# A nanobody against a bacterial CENP-V/GFA domain protein

The target is a bacterial CENP-V/GFA domain-containing protein, possibly one domain of a longer chain. The site spans a face of its strands, together with neighboring helices and loops.

Target sequence: MVASISGSIQGDECIESYFFCQHCGVYTVEVYWDMFSGDEKASVHGPVSKAEGDAQVELIGQCSRPWDKKCRCPAHLSYFGESLD

Starting nanobody sequence: DVQLVESGGGLVQPGGSLRLSCAASGRTISDYVMGWFRQAPGKEREFVVAITSYGDIHDAVSLEGRFTISRDNAKNTVYLQINSLRPEDTAVYYCASAKSLSLAGRFRPGGYDYWGQGTLVTVSS

A model of the two together, with the target as the first chain:
């Protein structure tokens, strides 16, 4: 795992985790949801281009508390958008 | 700020094809995630397809690849090509944009900052 960031969106908790495949030269991203209802979901997305993944990892690295689902720093707002709680 | 205007909707026969356009102004779309959503009567707005500023495309698997997004940066416009149209594709189609890089946000309407007014596609039954 290269980077991970957590947020809360309309009461649903989300964790997005970036994995880089050195052999493939691309990222995969695991999206984990812990829904307000108590449901949990995980999905894997990819390939994500190295250029996109590197930019997202850099943005996450600008946050001092990426694990904090309640963080509203500029990086969190840029990453999750206006729906961030 | 980004202003988005959809066009190209209309009445079409089953099995037909249609290309929707989303003209953007205010900022270049090359820096944005652009997405298409649709809303059928009585249903929630549903994710169709998105394209990132890096050219990565993510589509809804349930739509079986019948929906193709493309962008033309010179015209600051994105397109939605809809093939093999079915009556259940009848909906208002919306173009949306965001600076967000969140994967979770791309699949949800709440992840997008700017929206068009929508264009109606009606597929006769």
């Amino acid at each position: 795992m290269v980077a991970s960031i957590s947020g809360s969106i309309q009461g649903d908790e989300c964790i997005e985790s970036y994995f880089f495949c050195q052999h493939c030269g691309v990222y995969t991203v695991e999206v984990y949801w812990d829904m307000f209802s108590g449901d949990e979901k995980a999905s894997v997305h990819g390939p994500v281009s190295k250029a996109e993944g590197d930019a997202q990892v850099e943005l996450i690295g600008q946050c001092s508390r990426p694990w904090d689902k309640k963080c509203r720093c500029p990086a969190h707002l840029s990453y999750f958008g206006e729906s961030l709680d | 700020d980004v202003q988005l205007v959809e066009s190209g909707g209309g009445l079409v026969q089953p099995g037909g094809s249609l290309r929707l356009s989303c003209a953007a102004s205010g900022r270049t779309i090359s820096d944005y995630v652009m997405g298409w959503f649709r809303q059928a009567p009585g249903k929630e707005r549903e994710f169709v397809v998105a394209i990132t500023s890096y050219g990565d495309i993510h589509d809804a698997v349930s739509l079986e690849g019948r929906f193709t997004i493309s962008r033309d940066n010179a015209k600051n416009t994105v397109y939605l090509q809809i093939n093999s149209l079915r009556p259940e594709d009848t909906a208002v189609y919306y173009c949306a944009s965001a600076k967000s890089l969140s994967l979770a946000g791309r699949f949800r309407p709440g992840g997008y900052d700017y929206w068009g007014q929508g264009t109606l596609v009606t597929v006769s039954s």

The binder is a 125-residue nanobody, numbered sequentially along its chain, and initially meets the target through CDR2 and CDR3. All structures and binding outcomes here are computed, and none comes from an assay. Each variant is compared with the parent sequence, the best design up to that point.

## CDR2 and the middle of CDR3

The predicted effect on binding of Y to S at position 54 is unfavorable. In the parent sequence, this CDR2 ring rests against target helix residues A51, E52 and A55. The variant cannot be placed reliably, perhaps because serine is too small to cover that surface. Y54 stays.

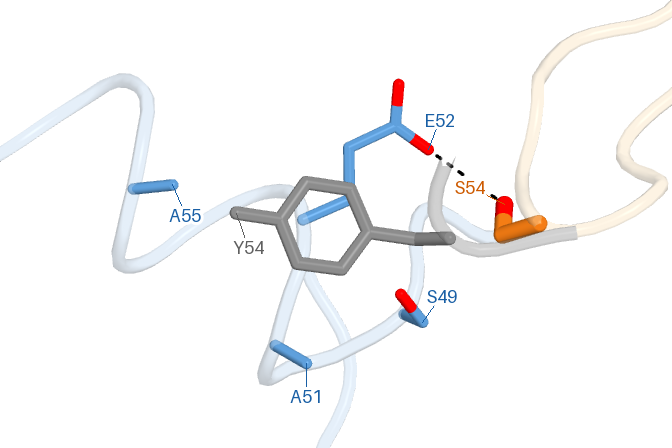
Y to S at position 54 near target A51, E52 and A55, with the old side chain gray, the new one orange and target residues blue. Here and below, any dashes link polar atoms that lie close in one sampled model; the text goes by what most predictions agree on, which may be fewer bonds.

Together, D to L at position 56 and A to P at position 104 seem to strongly disfavor complex formation, and no dependable pose emerges. Binder D56 hydrogen-bonds to target S49, while A104 touches target W33 and bonds through its backbone to E16. Leucine lacks a polar side chain and proline a backbone NH, so either could be responsible. Both are dropped.

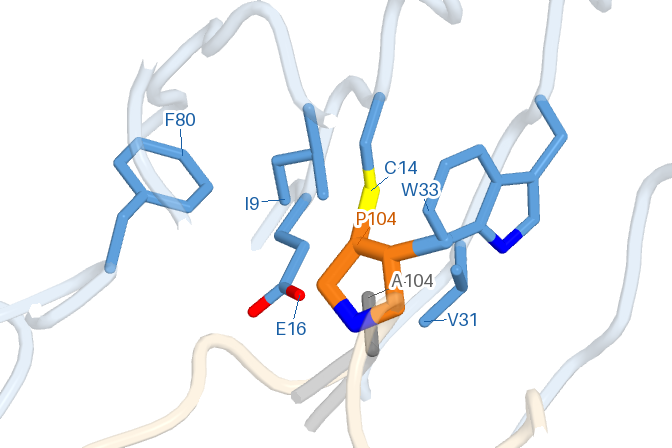
A to P at position 104, with target E16, V31 and W33.

With G to S at position 105, the interface is predicted to bind better. The glycine only grazes target E16, and the serine only grazes I9 and S83. Elsewhere, binder S100 gains a hydrogen bond to the target F80 backbone, and D56 settles against S49. The benefit may be indirect, through a less flexible CDR3. This variant becomes the parent sequence.

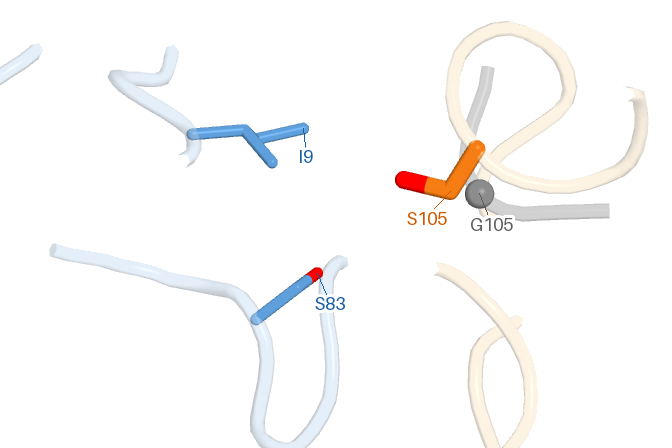
G to S at position 105, with target I9 and S83.

For D to E at position 56 with A to I at position 104, predicted binding is far weaker, with no trustworthy pose. Glutamate lengthens an acid already close to target E52. Branched isoleucine may crowd the spot where alanine fits against target C14, E16 and W33. The two effects cannot be separated, and neither substitution is kept.

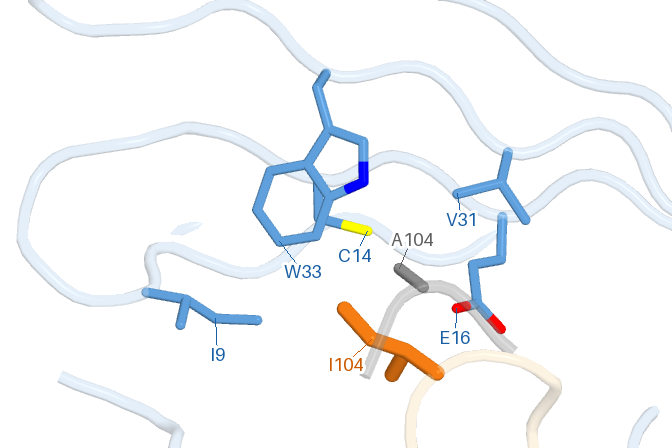
A to I at position 104, with target C14, E16 and W33.

## CDR3 between the strands and the helices

L to F at position 101 with L to W at position 103 is predicted to leave binding about unchanged. Binder F101 keeps the leucine's contacts with target Q56 and Y79 and adds L59. W103 keeps those with target E16, V29 and H45 and adds V48. Binder S100 loses its bond to F80, which may offset the extra contact. The parent sequence stands.

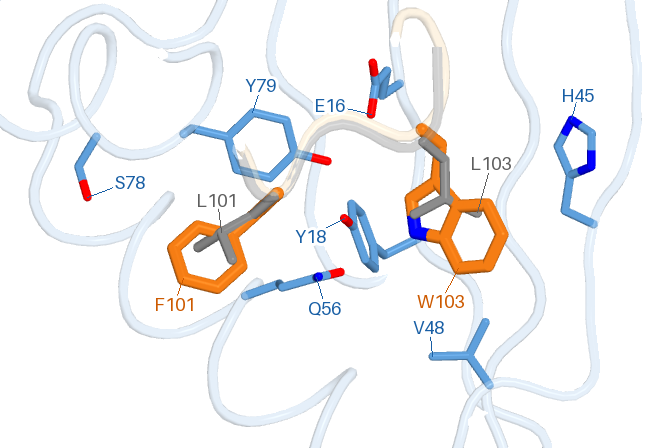
L to F at position 101 and L to W at position 103, with target H45, V48, Q56 and Y79.

Carrying S to I at position 100 and S to T at position 102, the modelled complex appears far less stable and has no reliable geometry. Binder S100 hydrogen-bonds to the backbone of target Y79 and F80, which an isoleucine side chain cannot do. S102 bonds to target E16 while nestling against Y79 and F80, where threonine's extra methyl may not fit. Both serines remain.

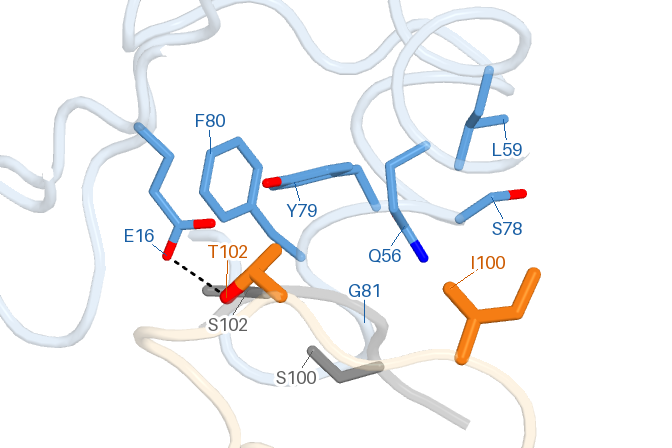
S to I at position 100 and S to T at position 102, with target E16, Y79 and F80.

The computed effect of S to V at position 102 with R to G at position 106 is strongly unfavorable. Valine has no hydroxyl for target E16, and glycine cannot make the salt bridge from binder R106 to target E52. The pose is uncertain, and either loss could explain the result. The pair is discarded.

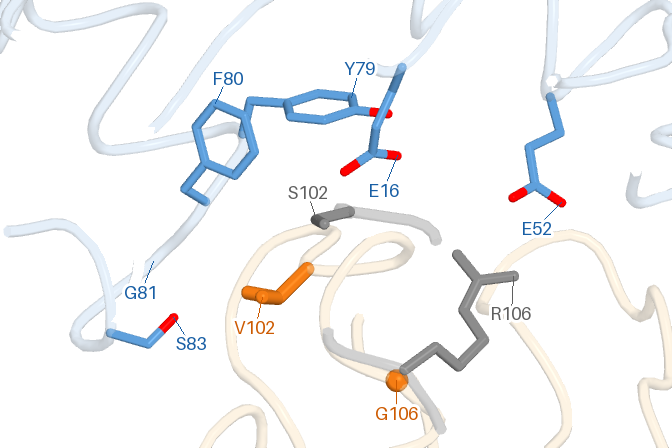
S to V at position 102 and R to G at position 106, laid onto the parent's pose, with target E16, E52 and Y79.

Relative to the parent sequence, L to I at position 103 seems to favor complex formation in the model. Isoleucine retains the backbone bond to target E16 and the contacts with V29 and H45, and also reaches V31. Its branching plausibly suits this strand surface. Binder L101 trades packing on target Q56 for a backbone hydrogen bond, while Y54 loses A55 and A104 loses C14. I103 is carried forward.

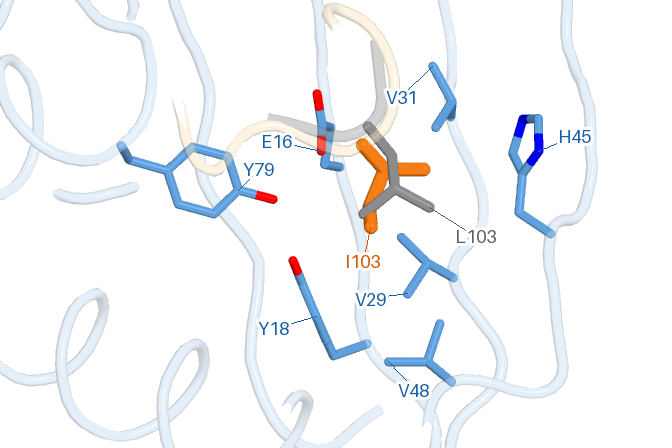
L to I at position 103, with target E16, V29, V31 and H45.

## CDR2 around target S49 and E52

With D to Y at position 56 and A to M at position 104, the interface is predicted to bind worse. The tyrosine gives up the bonds to target S49, instead bonding to the G46 backbone and lying against G46 and V48. Methionine keeps target E16 and W33 and adds V31. Binder S105 gains a bond to target F80, and R108 a salt bridge to D12. These contacts do not readily explain the decline, and neither substitution is kept.

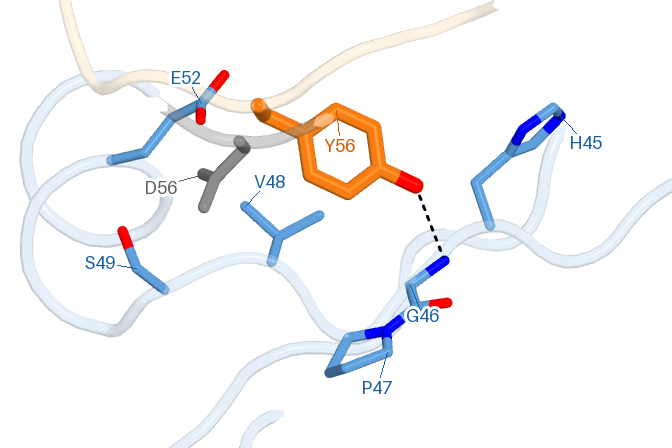
D to Y at position 56, with target G46, V48, S49 and E52.

For D to V at position 56 with D to N at position 113, computed binding is weaker than that of the parent sequence. Both remove an acid from beside a target acid, E52 and E82 respectively, and binder N113 now hydrogen-bonds to E82. Valine, however, loses the S49 bonds and only brushes the target, while binder S100 loses its F80 bond. Relieving repulsion is apparently not enough, so both are dropped.

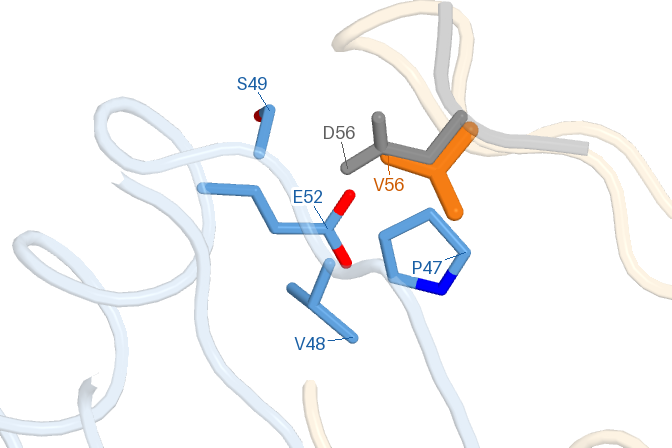
D to V at position 56, with target P47, V48, S49 and E52.

T to S at position 52 with D to T at position 56 is predicted to make a better binder. Binder S52 preserves the hydrogen bond to target E52, though not the packing. T56 gives up target S49 and also bonds to E52, replacing a like charge with a partner, which valine cannot offer. Binder A104 gains packing on target E16, and R108 bridges to D12. Neither substitution is tested alone, and both enter the parent sequence.

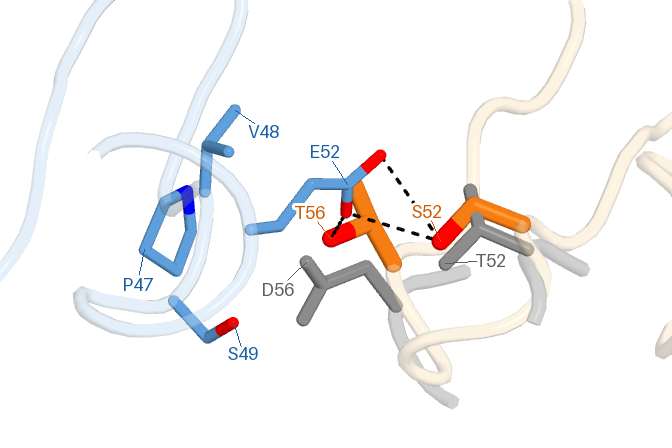
T to S at position 52 and D to T at position 56, with target S49 and E52.

## CDR3 on the strand face

Carrying I to R at position 103, the predicted complex appears far less stable, and its arrangement is unresolved. The isoleucine lies against target V29, V31 and H45. A long, charged side chain probably suits that largely nonpolar patch poorly, even with E16 nearby. I103 stays.

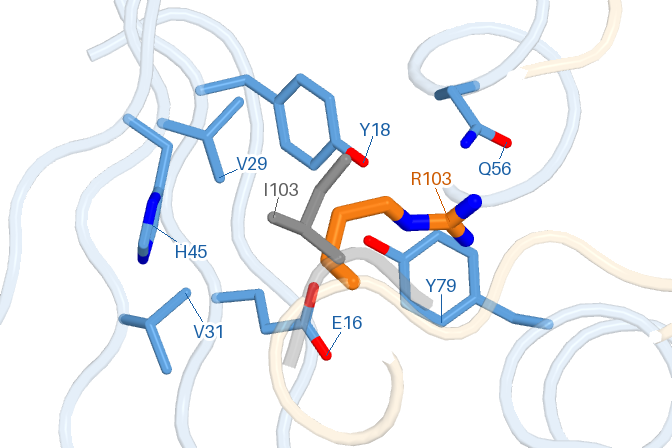
I to R at position 103, laid onto the parent's pose, with target E16, V29, V31 and H45.

The modelled effect on binding of S to P at position 102 with I to L at position 103 is unfavorable. Proline touches target Y79, F80 and S83 but loses the hydrogen bonds to E16 and Y79. Leucine gives up target V31, undoing the earlier gain. Binder S100 shifts its bonding from target Y79 and F80 to S78, and L101 loses its bond to Q56. Both substitutions may contribute, and neither is kept.

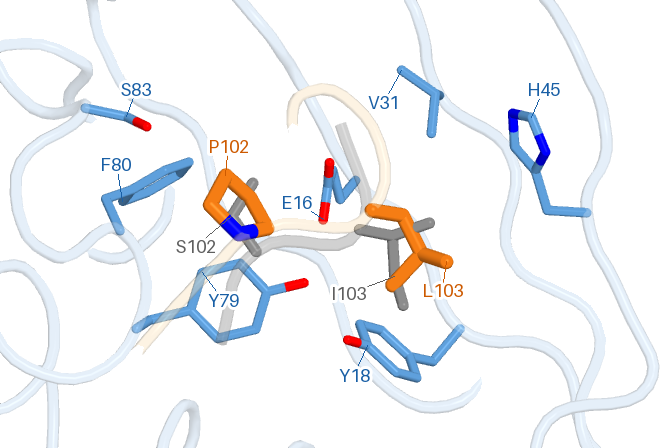
S to P at position 102 and I to L at position 103, with target E16, V31, Y79 and F80.

Together, V to T at position 33 and S to L at position 105 seem to favor complex formation in the model. Binder position 33, in CDR1, makes no lasting contact either way. Where S105 only skims target I9, leucine lies against I9, W33 and F80, a nonpolar cluster well matched to it. Binder G110 gains a backbone bond to target S83, while S100 loses its F80 bond. The leucine is the likelier cause, though it is not isolated. Both are carried forward.

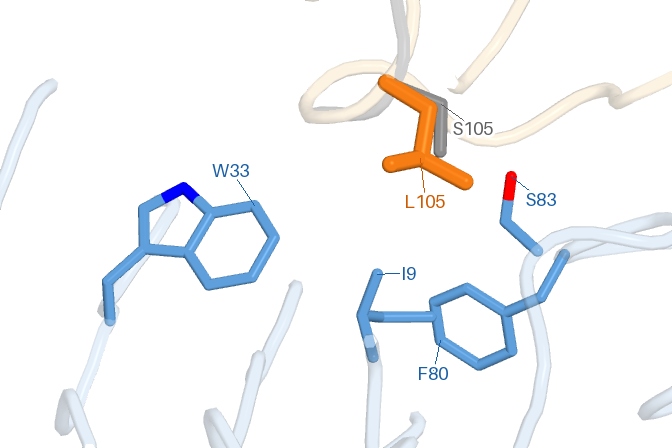
S to L at position 105, with target I9, W33 and F80.

## The edge around target Y79

With Y to V at position 54 and S to P at position 100, the interface is predicted to bind worse. Valine still touches target E52 but no longer A51. Proline exchanges the hydrogen bond to the target Y79 backbone for packing on F80 and G81. Either loss could matter, and the parent sequence stands.

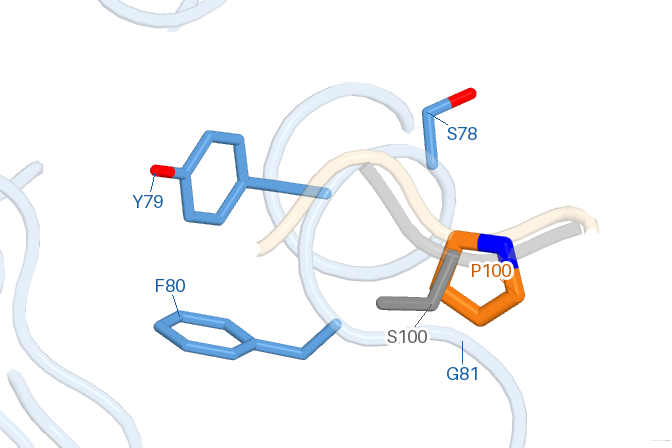
S to P at position 100, with target Y79, F80 and G81.

For H to I at position 58 with S to R at position 102, expected binding is far weaker, and no credible pose is found. Binder H58 makes only glancing contact with target H45. S102 bonds to target E16 and sits against Y79 and F80, so crowding by arginine is the more plausible cause. Both are dropped.

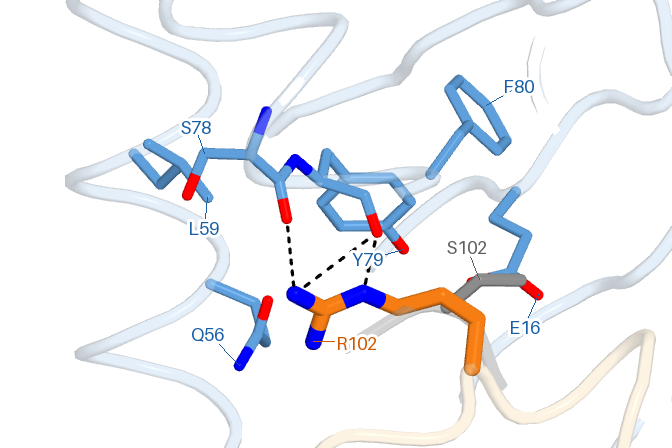
S to R at position 102, with target E16, Y79 and F80.

D to N at position 31 with S to G at position 100 is predicted to make a poorer binder. Binder position 31 has no persistent target contact before or after. Glycine loses the hydrogen bond to the target Y79 backbone and only skims S78 and Y79, which may account for the decline. Neither is kept.

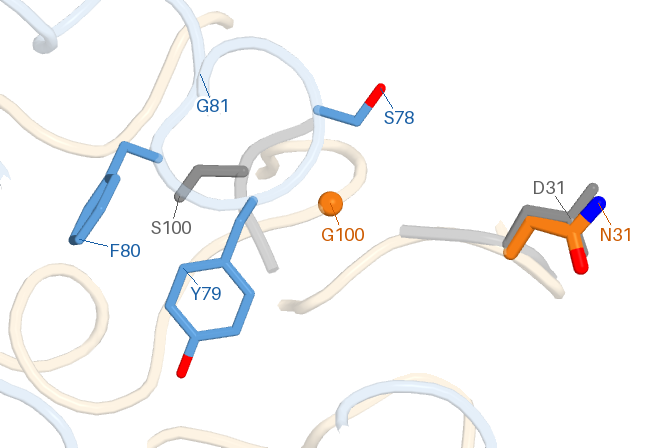
S to G at position 100, with target S78 and Y79.

## What this target wants

The best design carries T33, S52, T56, I103 and L105. It is predicted to bind far better than the starting nanobody, with a confidently modelled interface.

Final sequence: DVQLVESGGGLVQPGGSLRLSCAASGRTISDYTMGWFRQAPGKEREFVVAISSYGTIHDAVSLEGRFTISRDNAKNTVYLQINSLRPEDTAVYYCASAKSLSIALRFRPGGYDYWGQGTLVTVSS

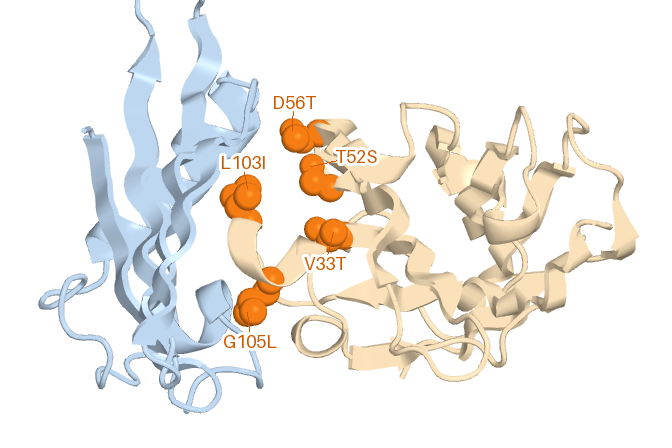
The final complex, with the target pale blue, the binder pale orange and side chains that differ from the start as orange spheres.

The predictions favor a CDR3 that combines backbone hydrogen bonds with well-fitted nonpolar side chains. Binder L101 and S102 pair with the backbone of target Y79, while I103 and A104 bond to E16. Isoleucine suits position 103, against target V29, V31 and H45, and leucine appears to suit position 105, against I9, W33 and F80. Serine at 100 and 102 and alanine at 104 are the safest choices, although their replacements all come paired with other substitutions.

Around target E52, the predictions favor small hydroxyl side chains at binder positions 52 and 56, with tyrosine at 54 covering the helix. Binder R106 and R108 supply positive charge for target E52 and D12.

They argue against arginine at 103, shrinking Y54, and purely nonpolar side chains at 56. Proline at 100, 102 or 104 appears only in variants with weaker predicted binding, and extra aromatic bulk at 101 and 103 together brings no computed gain.